Mutating a minibinder against a Nocardia DUF3168 protein

The target was a DUF3168 domain-containing protein from Nocardia.

Target sequence: MPRYPNVHEVLIALLSPIASTVKARRPAQPLPYNVVRRIGGNEDGITDRPVVRVDTYAATDERAEQLKEACRQRITESGGTLVGTILIDFAHEVSGGMDALASEPSDHRQSAVYQMSFRAS

Starting binder sequence: GISAEELLRRMRSMVDDHLTGGRRPETRDPRYLEPVKRFLRTSMEVFPDNPEVRRVAESYLRLLA

Folding the sequences together gives this model.
């Protein structure tokens, strides 16, 4: 079975300069932070094409939007770059930011969906 | 870390995919050219003292200009 990069690890490394980035919300996670999740995508034996959701949480809607836009730029400009030894073959936005009701009283969330491509090692 | 030989192979693979036109969804997307060029430049940054990496990357960048 081909070994593909772990897209969560790639996104954690890629987005950490913008804000703390995790795979799942934790109780009392300090703001701001990103949550990254693979929500779909297929591999074809040569290329894995994860579809990923990035949720950005911040203290205000404006901050969440600003940080979401920074994440979008960094992800969509990441094709052809290396994260450690991992080449990001391609990356593009599938669905733009969406406001969502925060599950914590002081949290505001912006979400976006991307597709990334990785060759097997 | 990634070796120079692996970077050379990947440079060749990405450029060939782009030039042969659309076998993969990535190469059919008109936005793919910039990732190809970016990888060629990135490869020279990863191995700044490797003349073969520079020669190959610069040759491909001229071809894609």
């Amino acid at each position: 079975m081909p070994r593909y990069p772990n897209v969560h690890e790639v996104l954690i490394a890629l987005l950490s300069p913008i804000a703390s980035t995790v795979k799942a919300r934790r109780p009392a996670q300090p703001l701001p932070y990103n949550v990254v999740r693979r929500i779909g995508g297929n591999e074809d034996g040569i290329t894995d094409r994860p579809v990923v959701r990035v949720d950005t949480y911040a203290a205000t809607d404006e901050r969440a939007e600003q940080l979401k836009e920074a994440c979008r730029q960094r992800i969509t400009e990441s094709g052809g770059t290396l994260v450690g030894t991992i080449l990001i073959d391609f990356a593009h936005e599938v669905s733009g930011g969406m406001d969502a009701l925060a599950s914590e009283p002081s949290d505001h969330r912006q979400s976006a969906v991307y597709q990334m491509s990785f060759r097997a090692s | 870390g990634i070796s120079a030989e692996e970077l050379l192979r990947r440079m060749r693979s990405m450029v060939d995919d782009h030039l042969t036109g659309g076998r993969r969804p990535e190469t059919r997307d008109p936005r793919y050219l910039e990732p190809v060029k970016r990888f060629l430049r990135t490869s020279m940054e990863v191995f700044p003292d490797n003349p073969e990496v520079r020669r190959v990357a610069e040759s491909y960048l001229r071809l894609l200009a």

All structures and effects on binding described here were computed, not measured.

1. The binder mutation R10E gave far lower predicted affinity than the starting design, which remained the parent. In helix 1, R10 had only grazed target L87 and A120. The variant could not be placed reliably, and those faint contacts did not explain the loss.

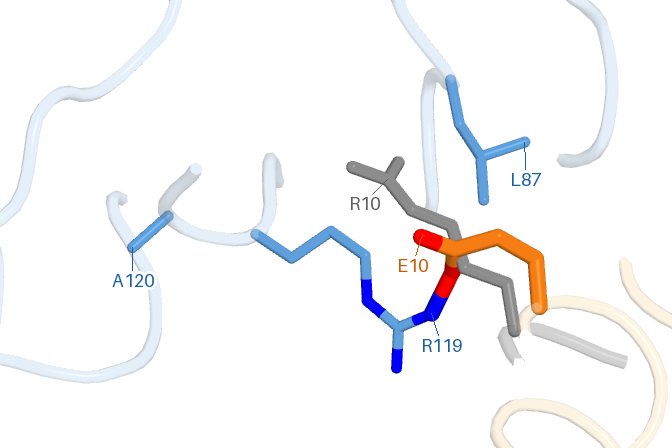
R10E beside target L87, R119 and A120, with the old side chain gray, the new one orange and target residues blue. The close-ups each come from a single predicted structure, whose polar contacts are dashed; the description keeps to bonds found in a majority of the models.

2. P35W, in helix 2, was predicted to be very damaging. The proline had rested against target G79 and F90, and no dependable complex emerged with tryptophan. Its large ring probably lacked room so near the target's strands.

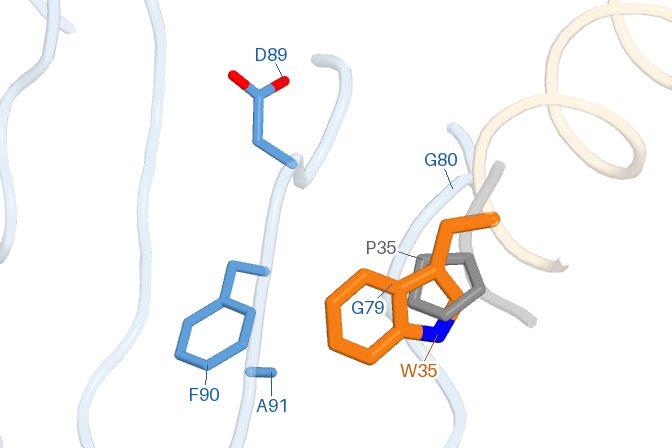
P35W with target G79, D89 and F90.

3. R31Y, also in helix 2, was expected to hurt badly. Arginine had lain against target F90 and H92, whereas the variant's position was uncertain. A rigid ring may have been unable to follow this surface as the flexible arginine did.

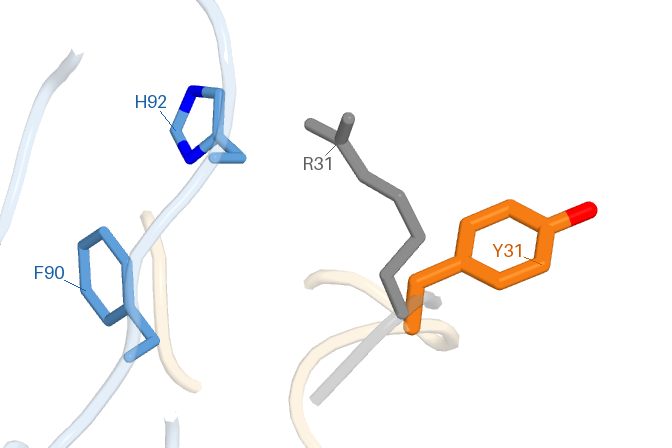
R31Y with target F90 and H92.

4. With R10Y, predicted affinity was higher, and the variant became the parent. Where arginine had made only glancing contact, tyrosine hydrogen-bonded to the backbone of target T85 and L87 and leaned on L87 and R119. Binder I2 and M14 gained contact with target L82 and L87, respectively, although binder R38 lost some packing. Closer seating of helix 1 plausibly supplied the gain.

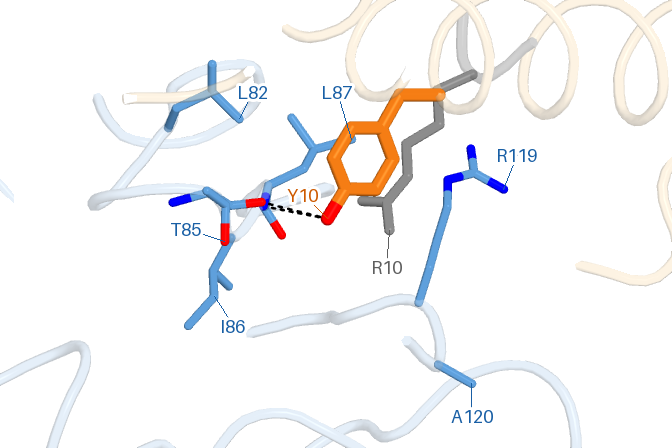
R10Y with target T85, L87 and R119.

5. Y10R and P35N together were computed to be favorable, giving a new parent. The restored arginine touched target L87 but lacked tyrosine's hydrogen bonds. Asparagine kept proline's contact with target G79 and added a hydrogen bond to the D89 backbone, while binder F39 bonded backbone to backbone with target G80. This design differed from the start only by P35N, so the advance over the start belonged to that mutation.

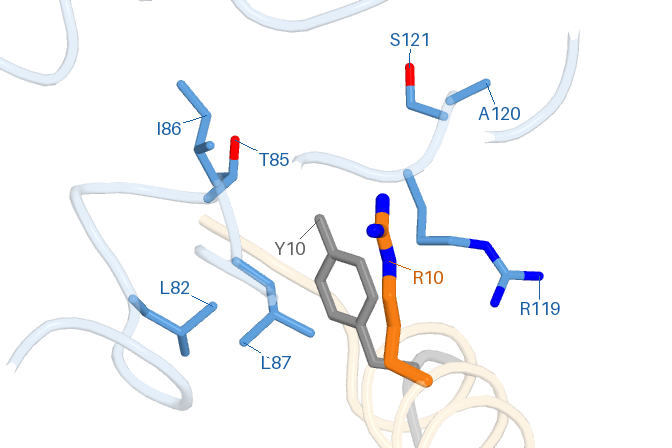
Y10R with target T85, L87 and R119.

6. F39K lowered predicted affinity sharply. From helix 2, phenylalanine had covered target G80, L82 and L87, with its backbone bonded to G80. The lysine variant found no convincing binding position, probably because a charged side chain was a poor cover for the nonpolar leucines.

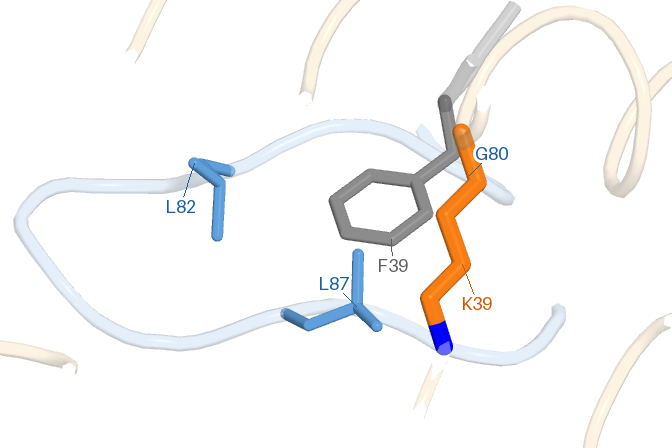
F39K with target G80, L82 and L87.

7. R31L was computed to be highly unfavorable. Arginine had lain against target F90, which leucine scarcely reached. Together with the tyrosine result, this suggested that hydrophobicity alone was not enough beside that ring, and that reach and flexibility mattered.

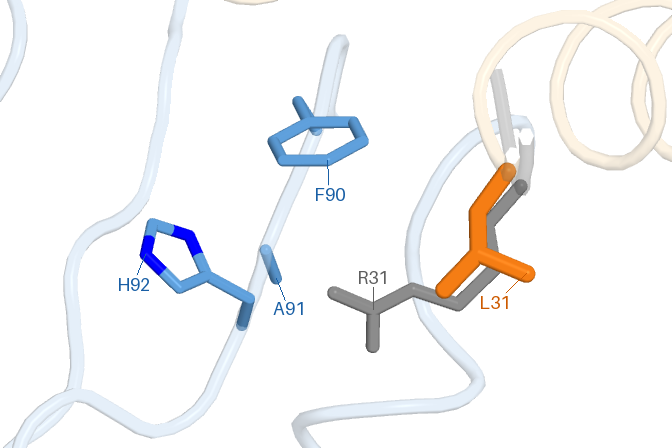
R31L with target F90, A91 and H92.

8. N35T was predicted to be tolerated, with no real gain, so the parent was kept. Threonine touched target G79 and F90 but lost the hydrogen bond to the D89 backbone. Elsewhere, binder F39 lost its backbone bond, while binder R10 gained a salt bridge to target D89 and binder R38 a bond to the target E77 backbone. These exchanges may have balanced out.

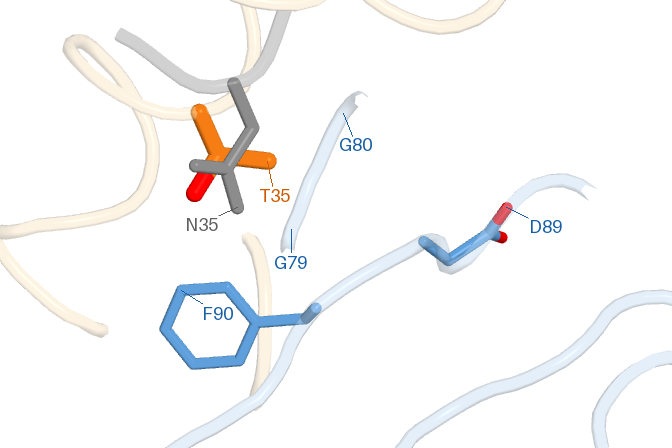
N35T with target G79, D89 and F90.

9. T42I, in helix 2, was predicted to be advantageous and was carried forward. Threonine had only brushed target G80 and L82 in the parent, whereas isoleucine settled against T81. The larger, nonpolar side chain likely filled spare room along this strand.

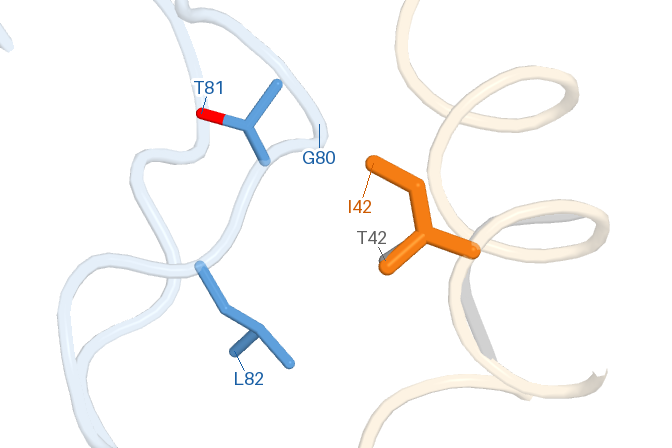
T42I with target G80, T81 and L82.

10. Pairing R24H with N35I was expected to hurt. In the binder's loop, histidine gave up arginine's hydrogen bond to target T47, though it also removed a positive charge near target R49 and R119. Isoleucine met target G79 and F90 without bonding to the D89 backbone, and binder F39 lost its backbone bond. Either mutation could have caused the decline.

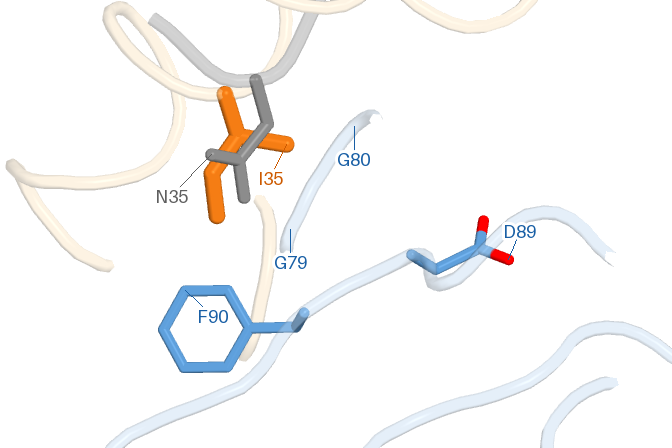
N35I with target G79, D89 and F90.

11. R31Q with V46I left predicted affinity essentially unchanged, and neither was kept. Glutamine preserved the contact with target F90, while binder position 46, in helix 2, stayed at the fringe of target L82. A flexible polar side chain thus seemed sufficient at binder position 31, even without a charge.

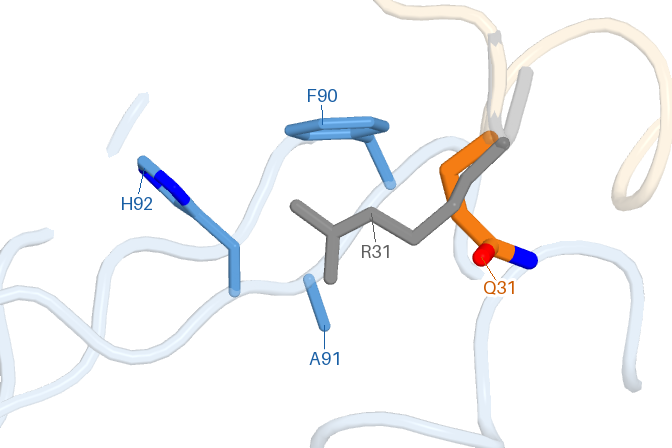
R31Q with target F90, A91 and H92.

12. The loop mutation E26W was predicted to be severely damaging. Glutamate had formed a salt bridge with target R49 and a hydrogen bond with S117. Tryptophan still touched R49, F90 and S117 and extended to T47 and D89, but made neither polar interaction. Broader contact apparently could not replace matched charge and hydrogen bonding.

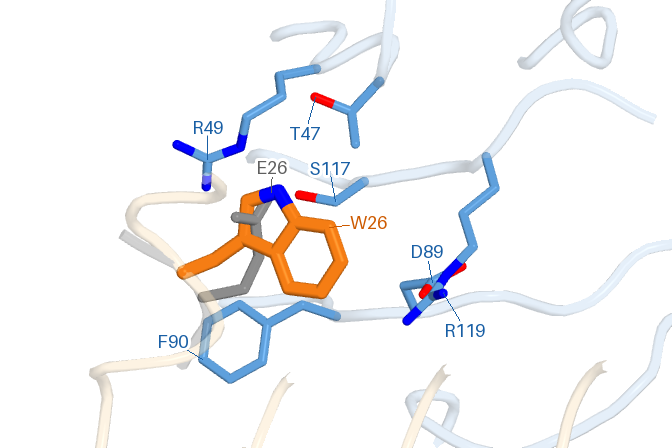
E26W with target R49, F90 and S117.

13. I2L plus R10M was computed to be neutral, leaving the parent in place. Near the binder's N terminus, leucine retained contact with target T85 and added L82. Methionine lay against target L87 as arginine had, suggesting that this contact needed no positive charge. New hydrogen bonds from binder R24 to the target I46 backbone and from binder Y32 to target R119 brought no net benefit.

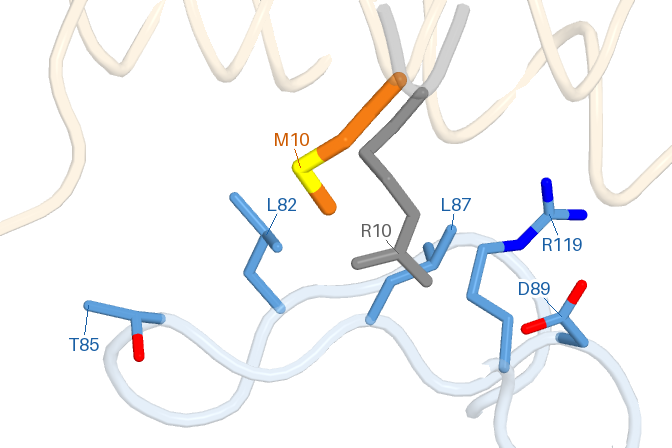
R10M with target L87, D89 and R119.

14. Predicted affinity was much lower with N35H. Histidine contacted target G79 and F90 but lost the bond to the D89 backbone, and binder E26 now sat near the like charge of target D89. Since threonine had lost the same bond harmlessly, the ring's bulk was a likelier cause.

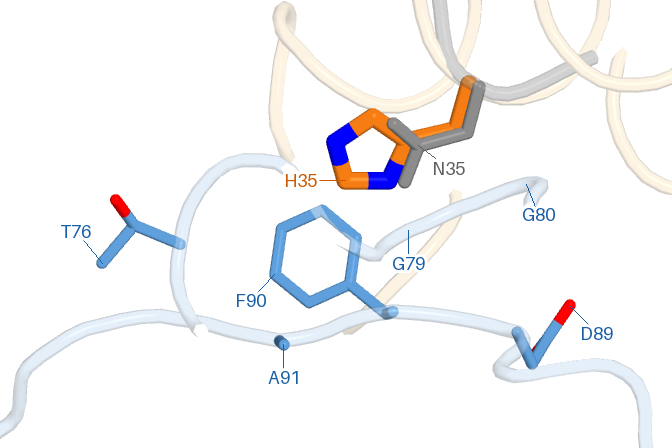
N35H with target G79, D89 and F90.

15. E26Q combined with N35L was computed to be strongly unfavorable. No trustworthy arrangement of the complex was obtained. Glutamine lacked the charge that had paired with target R49, and leucine's side chain could not hydrogen-bond to the target D89 backbone, but their effects could not be separated.

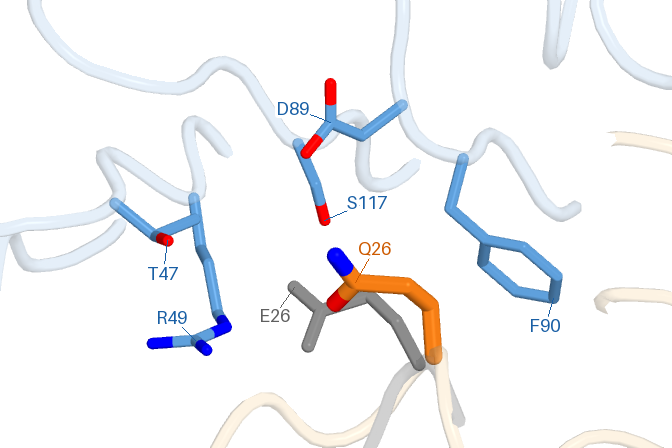
E26Q, with the variant overlaid on the parent's pose, beside target R49, F90 and S117.

16. N35P, a return to the starting residue, was expected to hurt greatly. Proline touched target G79 and F90 but had no hydrogen to donate to the D89 backbone, and binder E26 again lay near that aspartate's charge. Renewed contacts from binder R31 to target H92 and binder Y32 to target D89 evidently did not compensate, consistent with trial 5.

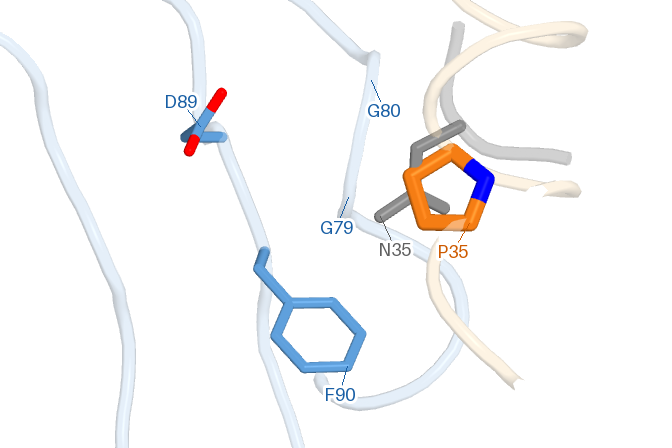
N35P with target G79, D89 and F90.

17. R38L, in helix 2, led to far lower predicted affinity. Arginine had hydrogen-bonded to the backbone of target G79 and rested on T81. Leucine merely skimmed G79 and G80, and binder F39 lost its backbone bond to target G80. The long polar side chain probably helped hold the helix against this strand.

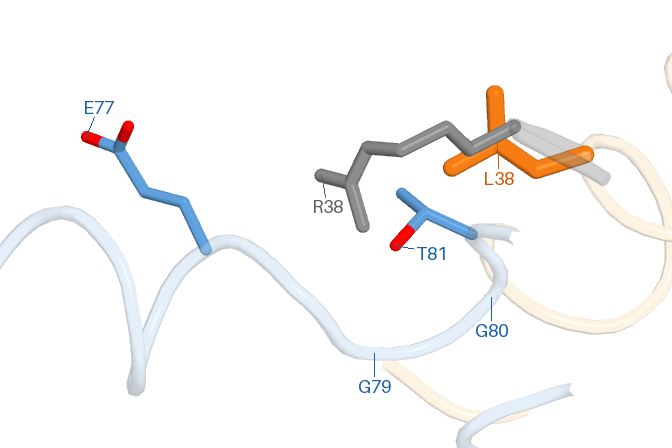
R38L with target G79, G80 and T81.

The best design came from trial 9. It carried P35N and T42I, and its predicted affinity was far higher than that of the start.

Final binder sequence: GISAEELLRRMRSMVDDHLTGGRRPETRDPRYLENVKRFLRISMEVFPDNPEVRRVAESYLRLLA

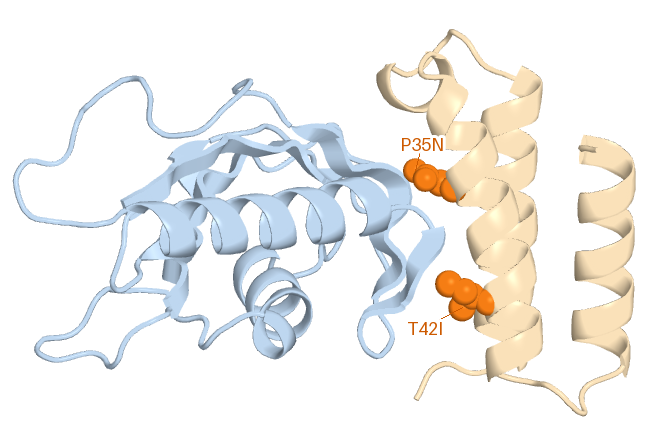
The final complex, with the target pale blue, the binder pale orange and side chains that differ from the start as orange spheres.

The predictions favored a binder with helix 2 seated closely along the target's strands. Binder position 35 preferred a small polar residue, asparagine or threonine, over proline or a bulky ring. Farther along, the favored residues were arginine at 38 to reach the target G79 backbone, phenylalanine at 39 to cover target L82 and L87, and isoleucine at 42 against target T81. Leucine at 38 and lysine at 39 were choices to avoid. Beside target F90, binder position 31 accepted flexible, polar arginine or glutamine, but not leucine or tyrosine.

In the binder's loop, the predictions favored glutamate at 26, paired with target R49 and S117, over aromatic bulk. In helix 1, position 10 beside target L87 accommodated arginine, tyrosine or methionine, but not glutamate. Binder S13 and D17 also engaged target R119, and binder M14 and D29 met target L87 and F90, respectively, although no trial tested alternatives there.